# Mutating a minibinder against a Cx9C motif-containing protein

The target was the mitochondrial Cx9C motif-containing protein 4 from Exobasidiomycetes.

Target sequence: MPSDNLDGDSPCHPHACAIQSCMQKTWDQDKCQALIDDLHRCCARFYIKKPGAATESCPLESVVRKRLKGMNEDGLLKDMEKNAK

Starting binder sequence: RLRREELREAYTELFRLIQEAIQNNGLDDDDDEAEDTLADFAVIFRVNFSEIDSESDKENKAKLLRQRKDKFEKYVDNPDLIEAIDRVIRLLEE

Predicted complex (target, then binder):
Amino acid sequence: MPSDNLDGDSPCHPHACAIQSCMQKTWDQDKCQALIDDLHRCCARFYIKKPGAATESCPLESVVRKRLKGMNEDGLLKDMEKNAK
Amino acid sequence: RLRREELREAYTELFRLIQEAIQNNGLDDDDDEAEDTLADFAVIFRVNFSEIDSESDKENKAKLLRQRKDKFEKYVDNPDLIEAIDRVIRLLEE
């Protein structure tokens, strides 16, 4: 399982690498869906820990929130809402 | 005309249109599946379309884009996005 590296120089980068590796083997986004979901969860944890920050491996915070709704991640959404004000 | 530079410009425009489509659709609950599809593809695009690759990678990228185009046409009414996808496919296949 990829590391989050939230305190490192490249938060969530191992999750991005896992997706890249999966896509290079399969070239099928549906087969890599679980890894894509894991990246969004990592990015949610990143934005919870560092509100207003950015990292190259993560979509914009608003995109991550929208995606978490579709994934039924109510707990992470509540935590993000506490920081978003 | 430099094919790599032209392809890089097409990638940049397609990525911009994907992000714009996600932002513009954020208030309409009827399009949740389209938004999820766009958001997930933006991740894939950023990670996999950053450099010029072998002929095999170009073929695979074009195939992926056709698959995503079919889904986007079904759930997203955005002709500019579709044109940008088609342009990238043509550049990959030329």

The structures and the effects on binding were all computational predictions, and none was measured experimentally.

1. The starting binder, the first incumbent, received Phe41Ala in helix 2 and Lys61Gly in helix 3. Phe41 had grazed target Gln29, and Lys61 had rested against target Trp27. The mutant ranked lower. It could not be placed reliably on the target, so its contacts were unknown. Glycine may have both uncovered the tryptophan ring and loosened the helix.

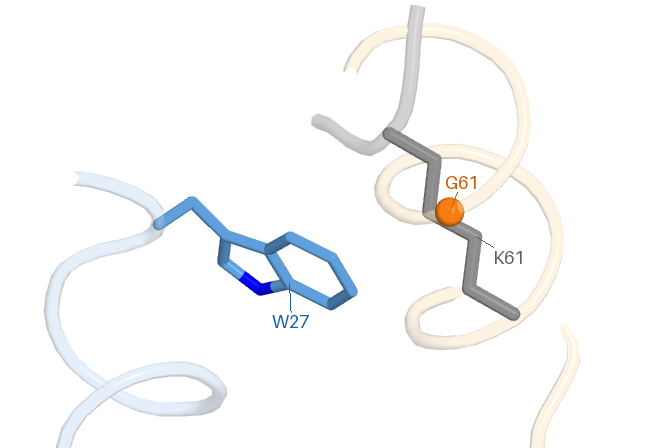
Lys61Gly beside target Trp27, with the old side chain in gray, the new residue in orange and the target in blue. Here and below, any dashes link polar atoms that lie close in one sampled model; the text counts only contacts that most of the models share.

2. Val43Ala in helix 2 came with Asp57Ser in a loop and Lys61Ser. Val43 had packed against target Leu39, while Lys61 and, marginally, Asp57 had touched target Trp27. These mutations were predicted to diminish binding greatly. No dependable pose emerged, perhaps because the shorter side chains withdrew nonpolar surface from separate patches at once.

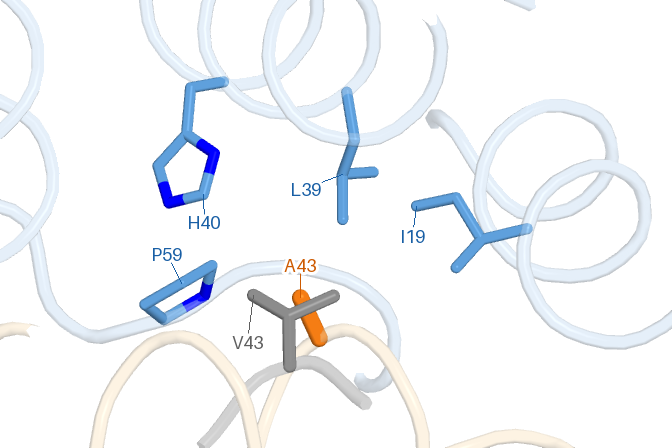
Val43Ala among target Ile19, Leu39, His40 and Pro59.

3. This mutant combined Asp40Glu and Phe41Tyr in helix 2 with Lys71Arg in helix 3. Asp40 had hydrogen-bonded to target Gln33, packed against target Ile36 and Arg67, and formed a salt bridge with that arginine. Phe41 and Lys71 had only brushed target Gln29 and Asp30, respectively. The mutant ranked far lower, and its placement was uncertain. Even conservative mutations change reach, and glutamate may have been too long for a site beside the target's negatively charged Asp37.

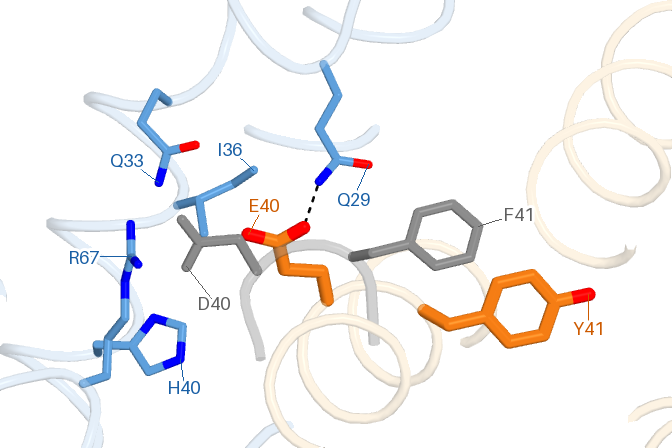
Asp40Glu and Phe41Tyr with target Gln29, Gln33, Ile36 and Arg67.

4. Gln23Arg in helix 1 accompanied Ile44Arg in helix 2. Gln23 had skimmed target Leu60 and Ser62, whereas Ile44 had nestled among target Met23, Gln29 and Ile36. The pair was expected to reduce affinity sharply. Modelling gave no trustworthy arrangement. A likely difficulty was putting a long, charged side chain into a largely nonpolar patch, where it would have to shed water.

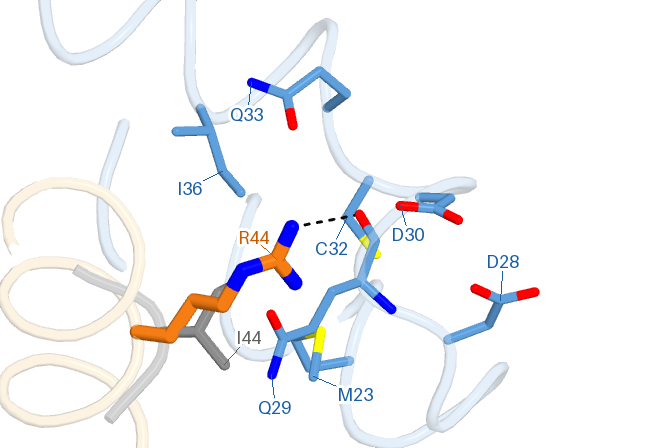
Ile44Arg amid target residues including Met23, Gln29, Gln33 and Ile36.

5. Glu35Lys and Val43Ala both altered helix 2, where Glu35 had leaned on target Lys66 and Val43 on target Leu39. The modelled interface deteriorated severely, leaving no well-defined pose. The new lysine may have repelled target Lys66, but alanine at 43 also featured in mutant 2, so lost hydrophobic packing was equally plausible.

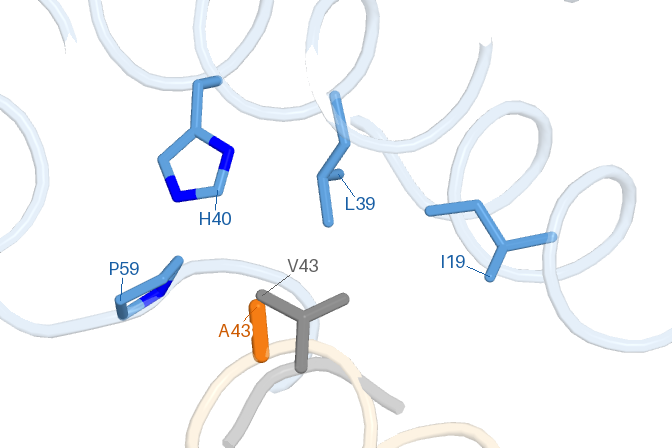
Val43Ala and the target's Ile19, Leu39, His40 and Pro59.

6. Asp40Leu replaced the carboxylate that had engaged target Gln33 and Arg67, and Asn60Val changed a helix 3 residue lying against target Trp27. Together they were expected to hurt. The binder's position became uncertain. Leucine's side chain can make neither a hydrogen bond nor a salt bridge, and valine is a modest helix former, so either could have contributed.

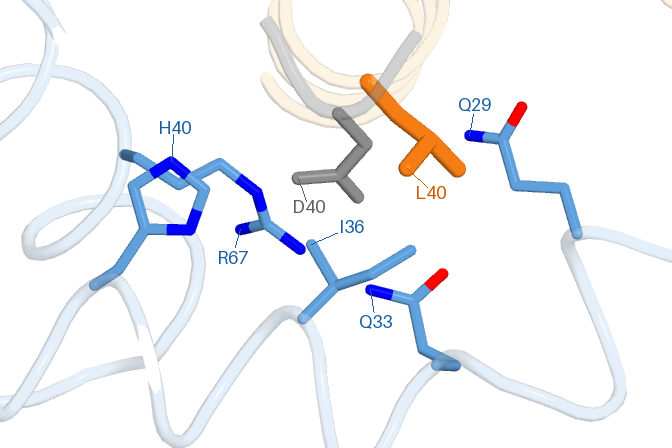
Asp40Leu, overlaid on the incumbent's pose, near target Gln33, Ile36 and Arg67.

7. Arg46Thr in helix 2 joined Lys61Met and Arg68Thr in helix 3. Arg46 had just reached target Glu56, and Lys61 had covered target Trp27. Arg68 had lain along target Gln29 while forming a salt bridge with target Asp30. Binding was predicted to diminish. No reliable contacts could be read, but giving up that charge pair was one reasonable explanation.

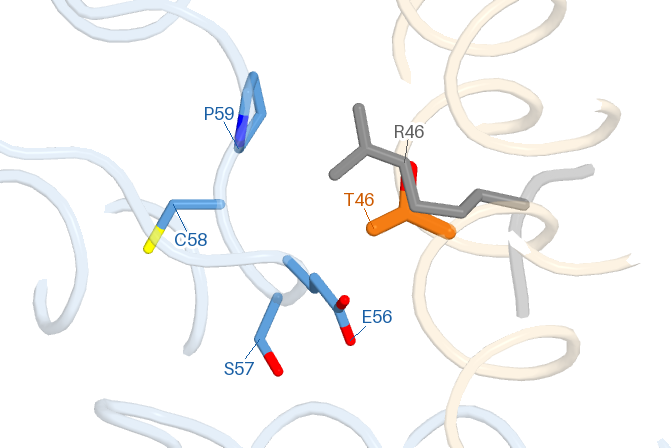
Arg46Thr beside the target stretch from Glu56 to Pro59.

8. Glu35Leu changed the residue resting on target Lys66, and Leu64Asn changed the helix 3 residue packed against target Met23. This mutant ranked far below the incumbent and found no convincing placement. Small, polar asparagine was probably a poor partner for methionine, although its effect was not separated from that of Glu35Leu.

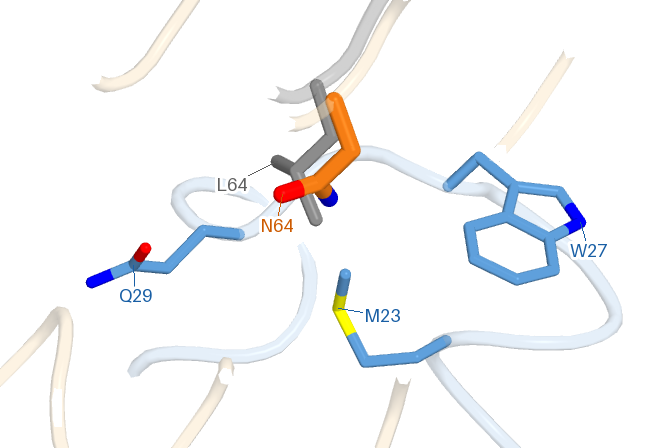
Leu64Asn, superimposed on the incumbent's pose, with target Met23, Trp27 and Gln29.

9. Gly26Ala in helix 1 was paired with Asp36Ala in helix 2. Gly26 had grazed target Lys66, and Asp36 had made both packing contact and a salt bridge with target Arg67. The pair was predicted to boost binding greatly, and the mutant became the incumbent. Ala36 kept the packing without the salt bridge, Ala26 remained peripheral, and binder Asn25 gained a backbone hydrogen bond to target Lys66. Alanine favors helices more than glycine or aspartate does, so either mutation may have steadied the binder. Less crowding of negative charge on helix 2 may also have helped.

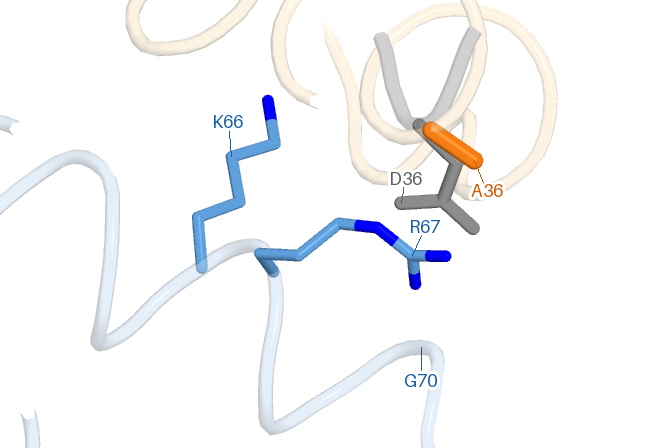
Asp36Ala with target Lys66, Arg67 and Gly70.

10. Glu35Ile, Asn48Thr and Lys71Arg were added to the new incumbent. In helix 2, Glu35 had contacted target Lys66 and Asn48 target Met23, while Lys71 had no consistent partner. The modelled interface improved, and all three mutations were carried forward. Ile35 stayed against target Lys66, Thr48 met target Trp27, and Arg71 remained unengaged. Binder Val47 gained packing with target Ile19, and the backbone hydrogen bond to target Lys66 passed from binder Asn25 to Ile22. Isoleucine may have suited the lysine's hydrocarbon stem, and threonine's methyl group the tryptophan ring.

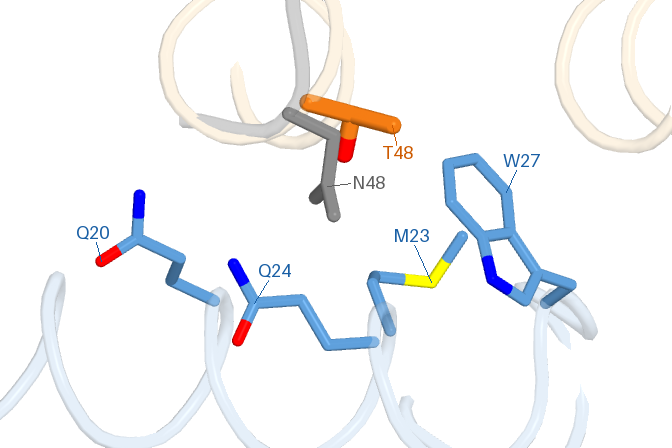
Asn48Thr among target Gln20, Met23, Gln24 and Trp27.

11. Val47Ala in helix 2 came with Glu51Leu in a loop and Leu64Trp. Val47 had packed against target Ile19 and Gln20, and Leu64 against target Met23 and Trp27; Glu51 had no lasting contact. Affinity was expected to fall steeply. Ala47 retained only a backbone hydrogen bond to target Gln20. Trp64 kept leucine's partners and hydrogen-bonded to target Gln29, but binder Thr48 shifted from target Trp27 to Met23, and binder Asp40 lost its packing against target Arg67. Removing bulk at 47 while adding it at 64 probably disturbed the fit.

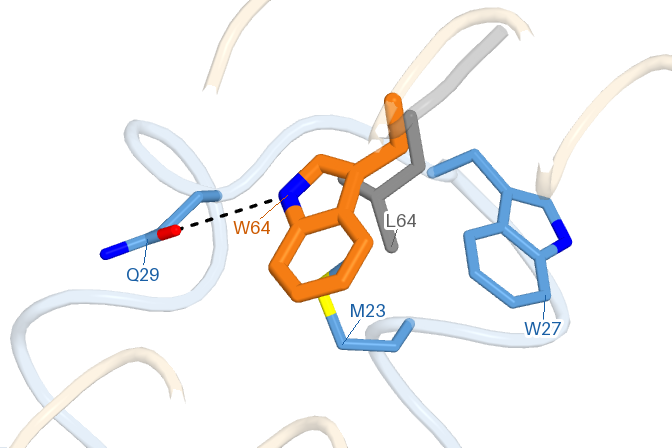
Leu64Trp with target Met23, Trp27 and Gln29.

12. The next mutant carried Gln23Tyr, Arg46His and, in helix 4, Asp86Glu. Gln23 had brushed target Leu60 and Lys66, Arg46 had hydrogen-bonded to the backbone of target Glu56, and Asp86 had no regular target partner. It ranked lower. His46 preserved the hydrogen bond, and neither Tyr23 nor Glu86 engaged the target consistently. The contacts did not explain the decline.

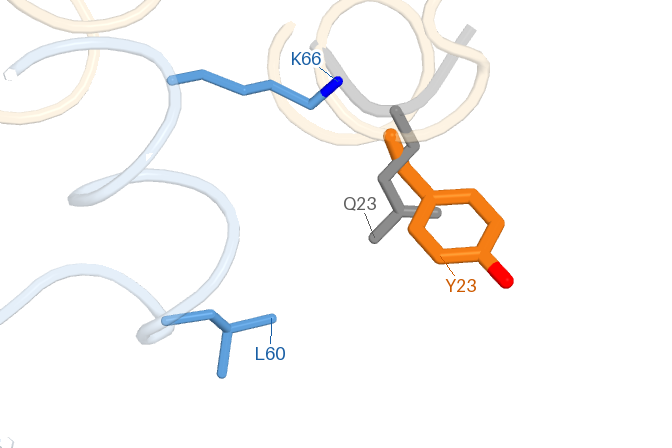
Gln23Tyr with target Leu60 and Lys66.

13. Asn60Gln and Leu64Trp enlarged neighbors on helix 3 that had both touched target Trp27, with Leu64 also meeting target Met23. The combination was expected to hurt. Those contacts survived, and Trp64 again hydrogen-bonded to target Gln29. However, binder Asp40, Val47 and Asp57 lost packing with target Arg67, Ile19 and Trp27, respectively. The added bulk may have bought a local bond at the expense of the wider fit.

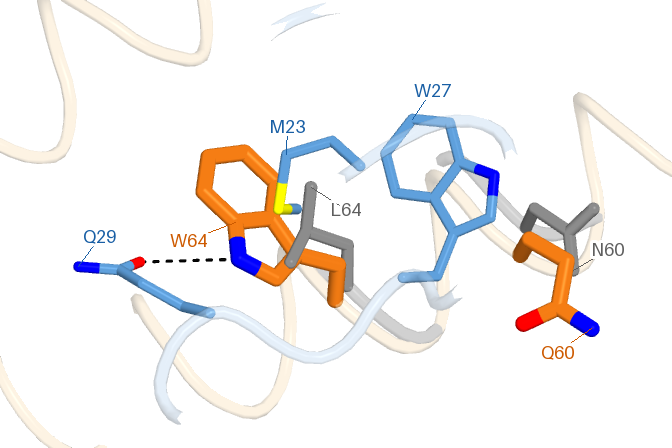
Leu64Trp and Asn60Gln beside target Met23, Trp27 and Gln29.

14. Gln23Tyr was then combined with Leu64Trp. The glutamine had skimmed target Leu60 and Lys66, and the leucine had spanned target Met23 and Trp27. The modelled interface deteriorated. Tyr23 now lay against target Leu60, while Trp64 held target Met23 and bonded to target Gln29 but left Trp27. Binder Arg68 lost its own hydrogen bond to that glutamine, and binder Asp40 and Asp57 again lost packing, suggesting that the large ring displaced useful interactions.

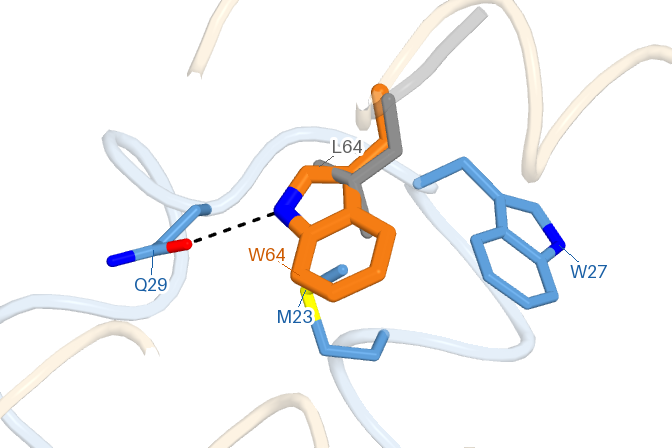
Leu64Trp and the target's Met23, Trp27 and Gln29.

15. Leu27Glu in helix 1 and Ser50Pro in a loop accompanied Leu64Trp. Of the old residues, only Leu64 had steadily touched the target, at Met23 and Trp27. The mutations were predicted to diminish binding. Trp64 kept those partners, but binder Ile22 lost its bond to target Lys66, and binder Asp40 and Thr48 lost packing with target Arg67 and Trp27, respectively. Repeated setbacks with different companions implicated tryptophan at 64, though it had not been tested alone.

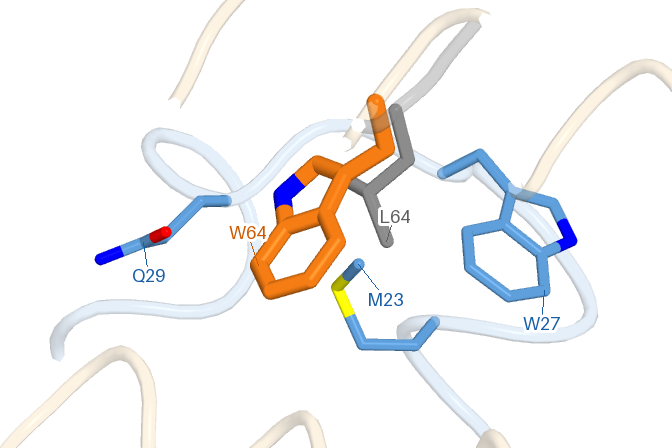
Target Met23, Trp27 and Gln29 around the binder's Leu64Trp.

16. Asp40Glu returned, this time with Gln67Ser in helix 3. Asp40 had engaged target Gln33, Ile36 and Arg67, while binder Gln67 had scarcely reached target Trp27. The mutant ranked far lower. Glu40 retained the hydrogen bond and salt bridge but no longer packed against target Arg67, and Ser67 had no stable contact. Binder Asp32 also left target Gly70. As suspected for mutant 3, side-chain length at 40 seemed to matter even when charge was preserved.

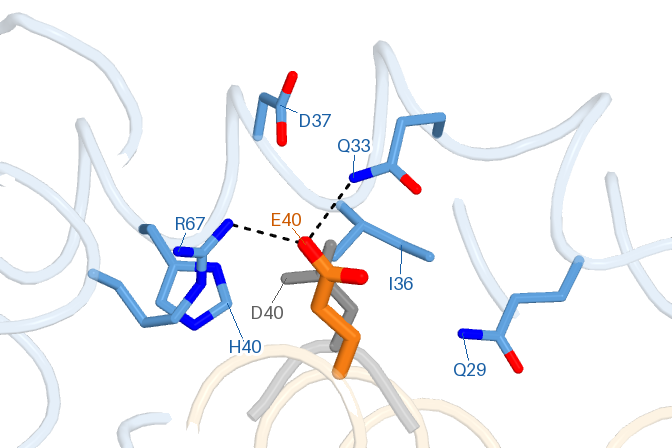
Asp40Glu among target Gln33, Ile36, Asp37 and Arg67.

17. Ala39Leu in helix 2 was paired with Arg68Lys. Ala39 had sat against target Arg67, and Arg68 had engaged target Gln29 and Asp30. A large reduction in affinity was expected. Leu39 reached target Val63, Lys66 and Arg67, yet binder Ala36 and Asp32 came away from target Arg67 and Gly70, respectively. Lys68 held target Gln29 but lost the salt bridge to target Asp30. Leucine may have wedged the helices apart, and the missing charge pair could have added to the cost.

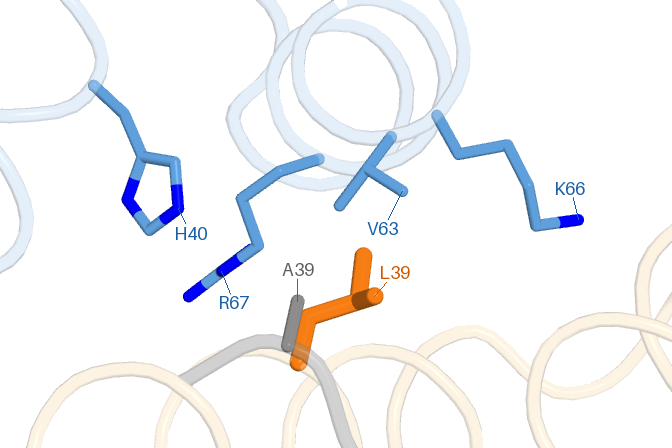
Ala39Leu with target His40, Val63, Lys66 and Arg67.

18. This mutant introduced Ala26Val, the loop mutation Asp29Ala, and Ile35Gly. Ala26 had no persistent contact, Asp29 had grazed target Lys66 and Lys69, and Ile35 had rested on target Lys66. Predicted binding was essentially unchanged, so the incumbent stayed. Gly35 lost contact, but Val26 packed against target Ser62 and Val63, and Ala29 made a backbone hydrogen bond to target Lys69. Binder Asn25 and Asp28 replaced Ile22 in bonding to target Lys66. The gains and losses may have cancelled.

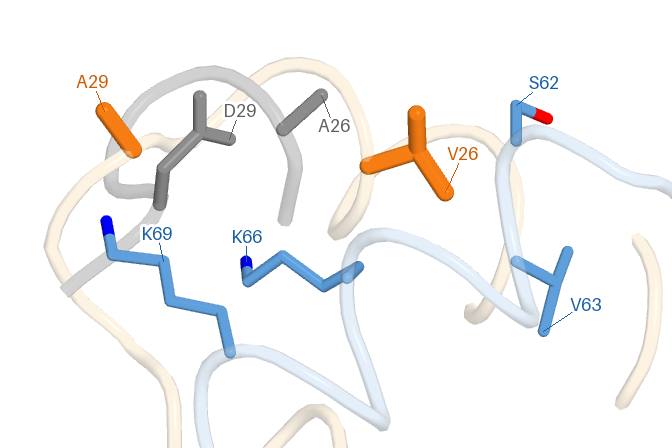
Ala26Val and Asp29Ala near target Ser62, Val63, Lys66 and Lys69.

19. Asp30Ser in a binder loop came with Ala36Ser and Arg68Gly. The aspartate had brushed target Lys69, Ala36 had touched target Arg67, and Arg68 had held target Gln29 and Asp30. The mutant ranked lower. Ser36 added a hydrogen bond to target Arg67, while Ser30 and Gly68 lacked stable partners. Binder Gln67 and Arg71 formed new hydrogen bonds around target Asp28 and Gln29. These apparently could not offset the losses, which included the salt bridge at 68 and perhaps some helix stability.

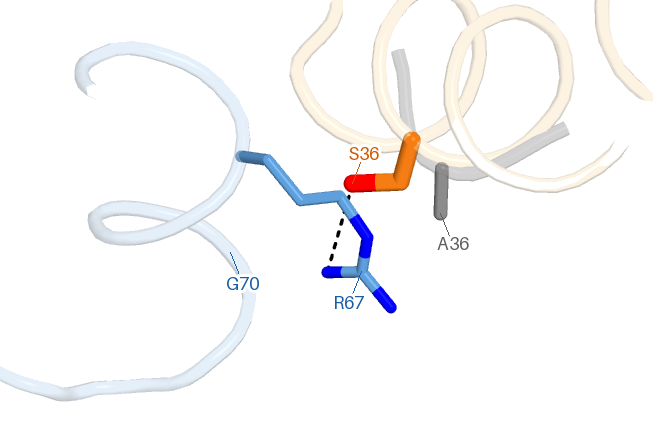
Ala36Ser beside target Arg67 and Gly70.

The best design overall was mutant 10, which carried Gly26Ala, Glu35Ile, Asp36Ala, Asn48Thr and Lys71Arg. It ranked far higher than the starting binder, and its interface was modelled with confidence.

Final binder sequence: RLRREELREAYTELFRLIQEAIQNNALDDDDDEAIATLADFAVIFRVTFSEIDSESDKENKAKLLRQRKDRFEKYVDNPDLIEAIDRVIRLLEE

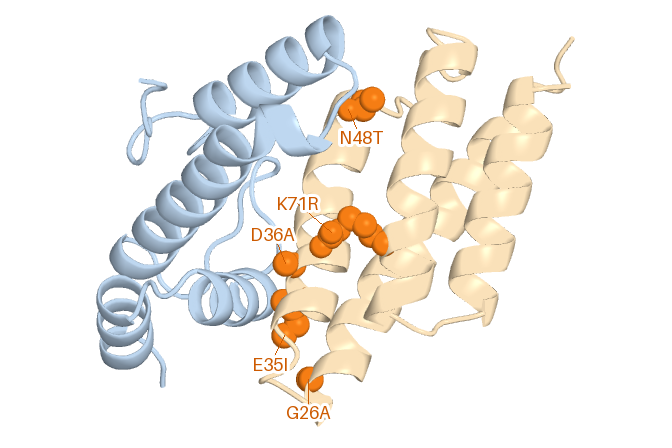
The final complex, with the target in pale blue, the binder in pale orange and the side chains that differ from the start as orange spheres.

The predictions favored a binder whose helix 2 fitted closely against the target. That meant small residues at binder positions 36 and 39 facing target Arg67, and aspartate at 40 to engage target Gln33 and Arg67. Branched hydrophobic residues at 43, 44 and 47 covered the target's Ile19, Met23, Ile36 and Leu39. Binder Ile22 and Ile35 met target Val63 and Lys66, although packing at 35 appeared replaceable by contacts nearby.

Around target Trp27, the models favored binder Thr48, Asp57, Asn60 and Lys61, with a medium-sized hydrophobic residue, leucine, at 64. Arginine at 68 was preferred opposite target Gln29 and Asp30. Because mutations came in groups, each of these preferences remained an inference.

The predictions argued against extra bulk at binder positions 39 and 64, glutamate or leucine at 40, trimming 43, 47 or 61, a charge at 44, a small polar residue at 64, and replacing Arg68. They favored preserving the fit of the whole helical face over adding a local contact that disturbed it.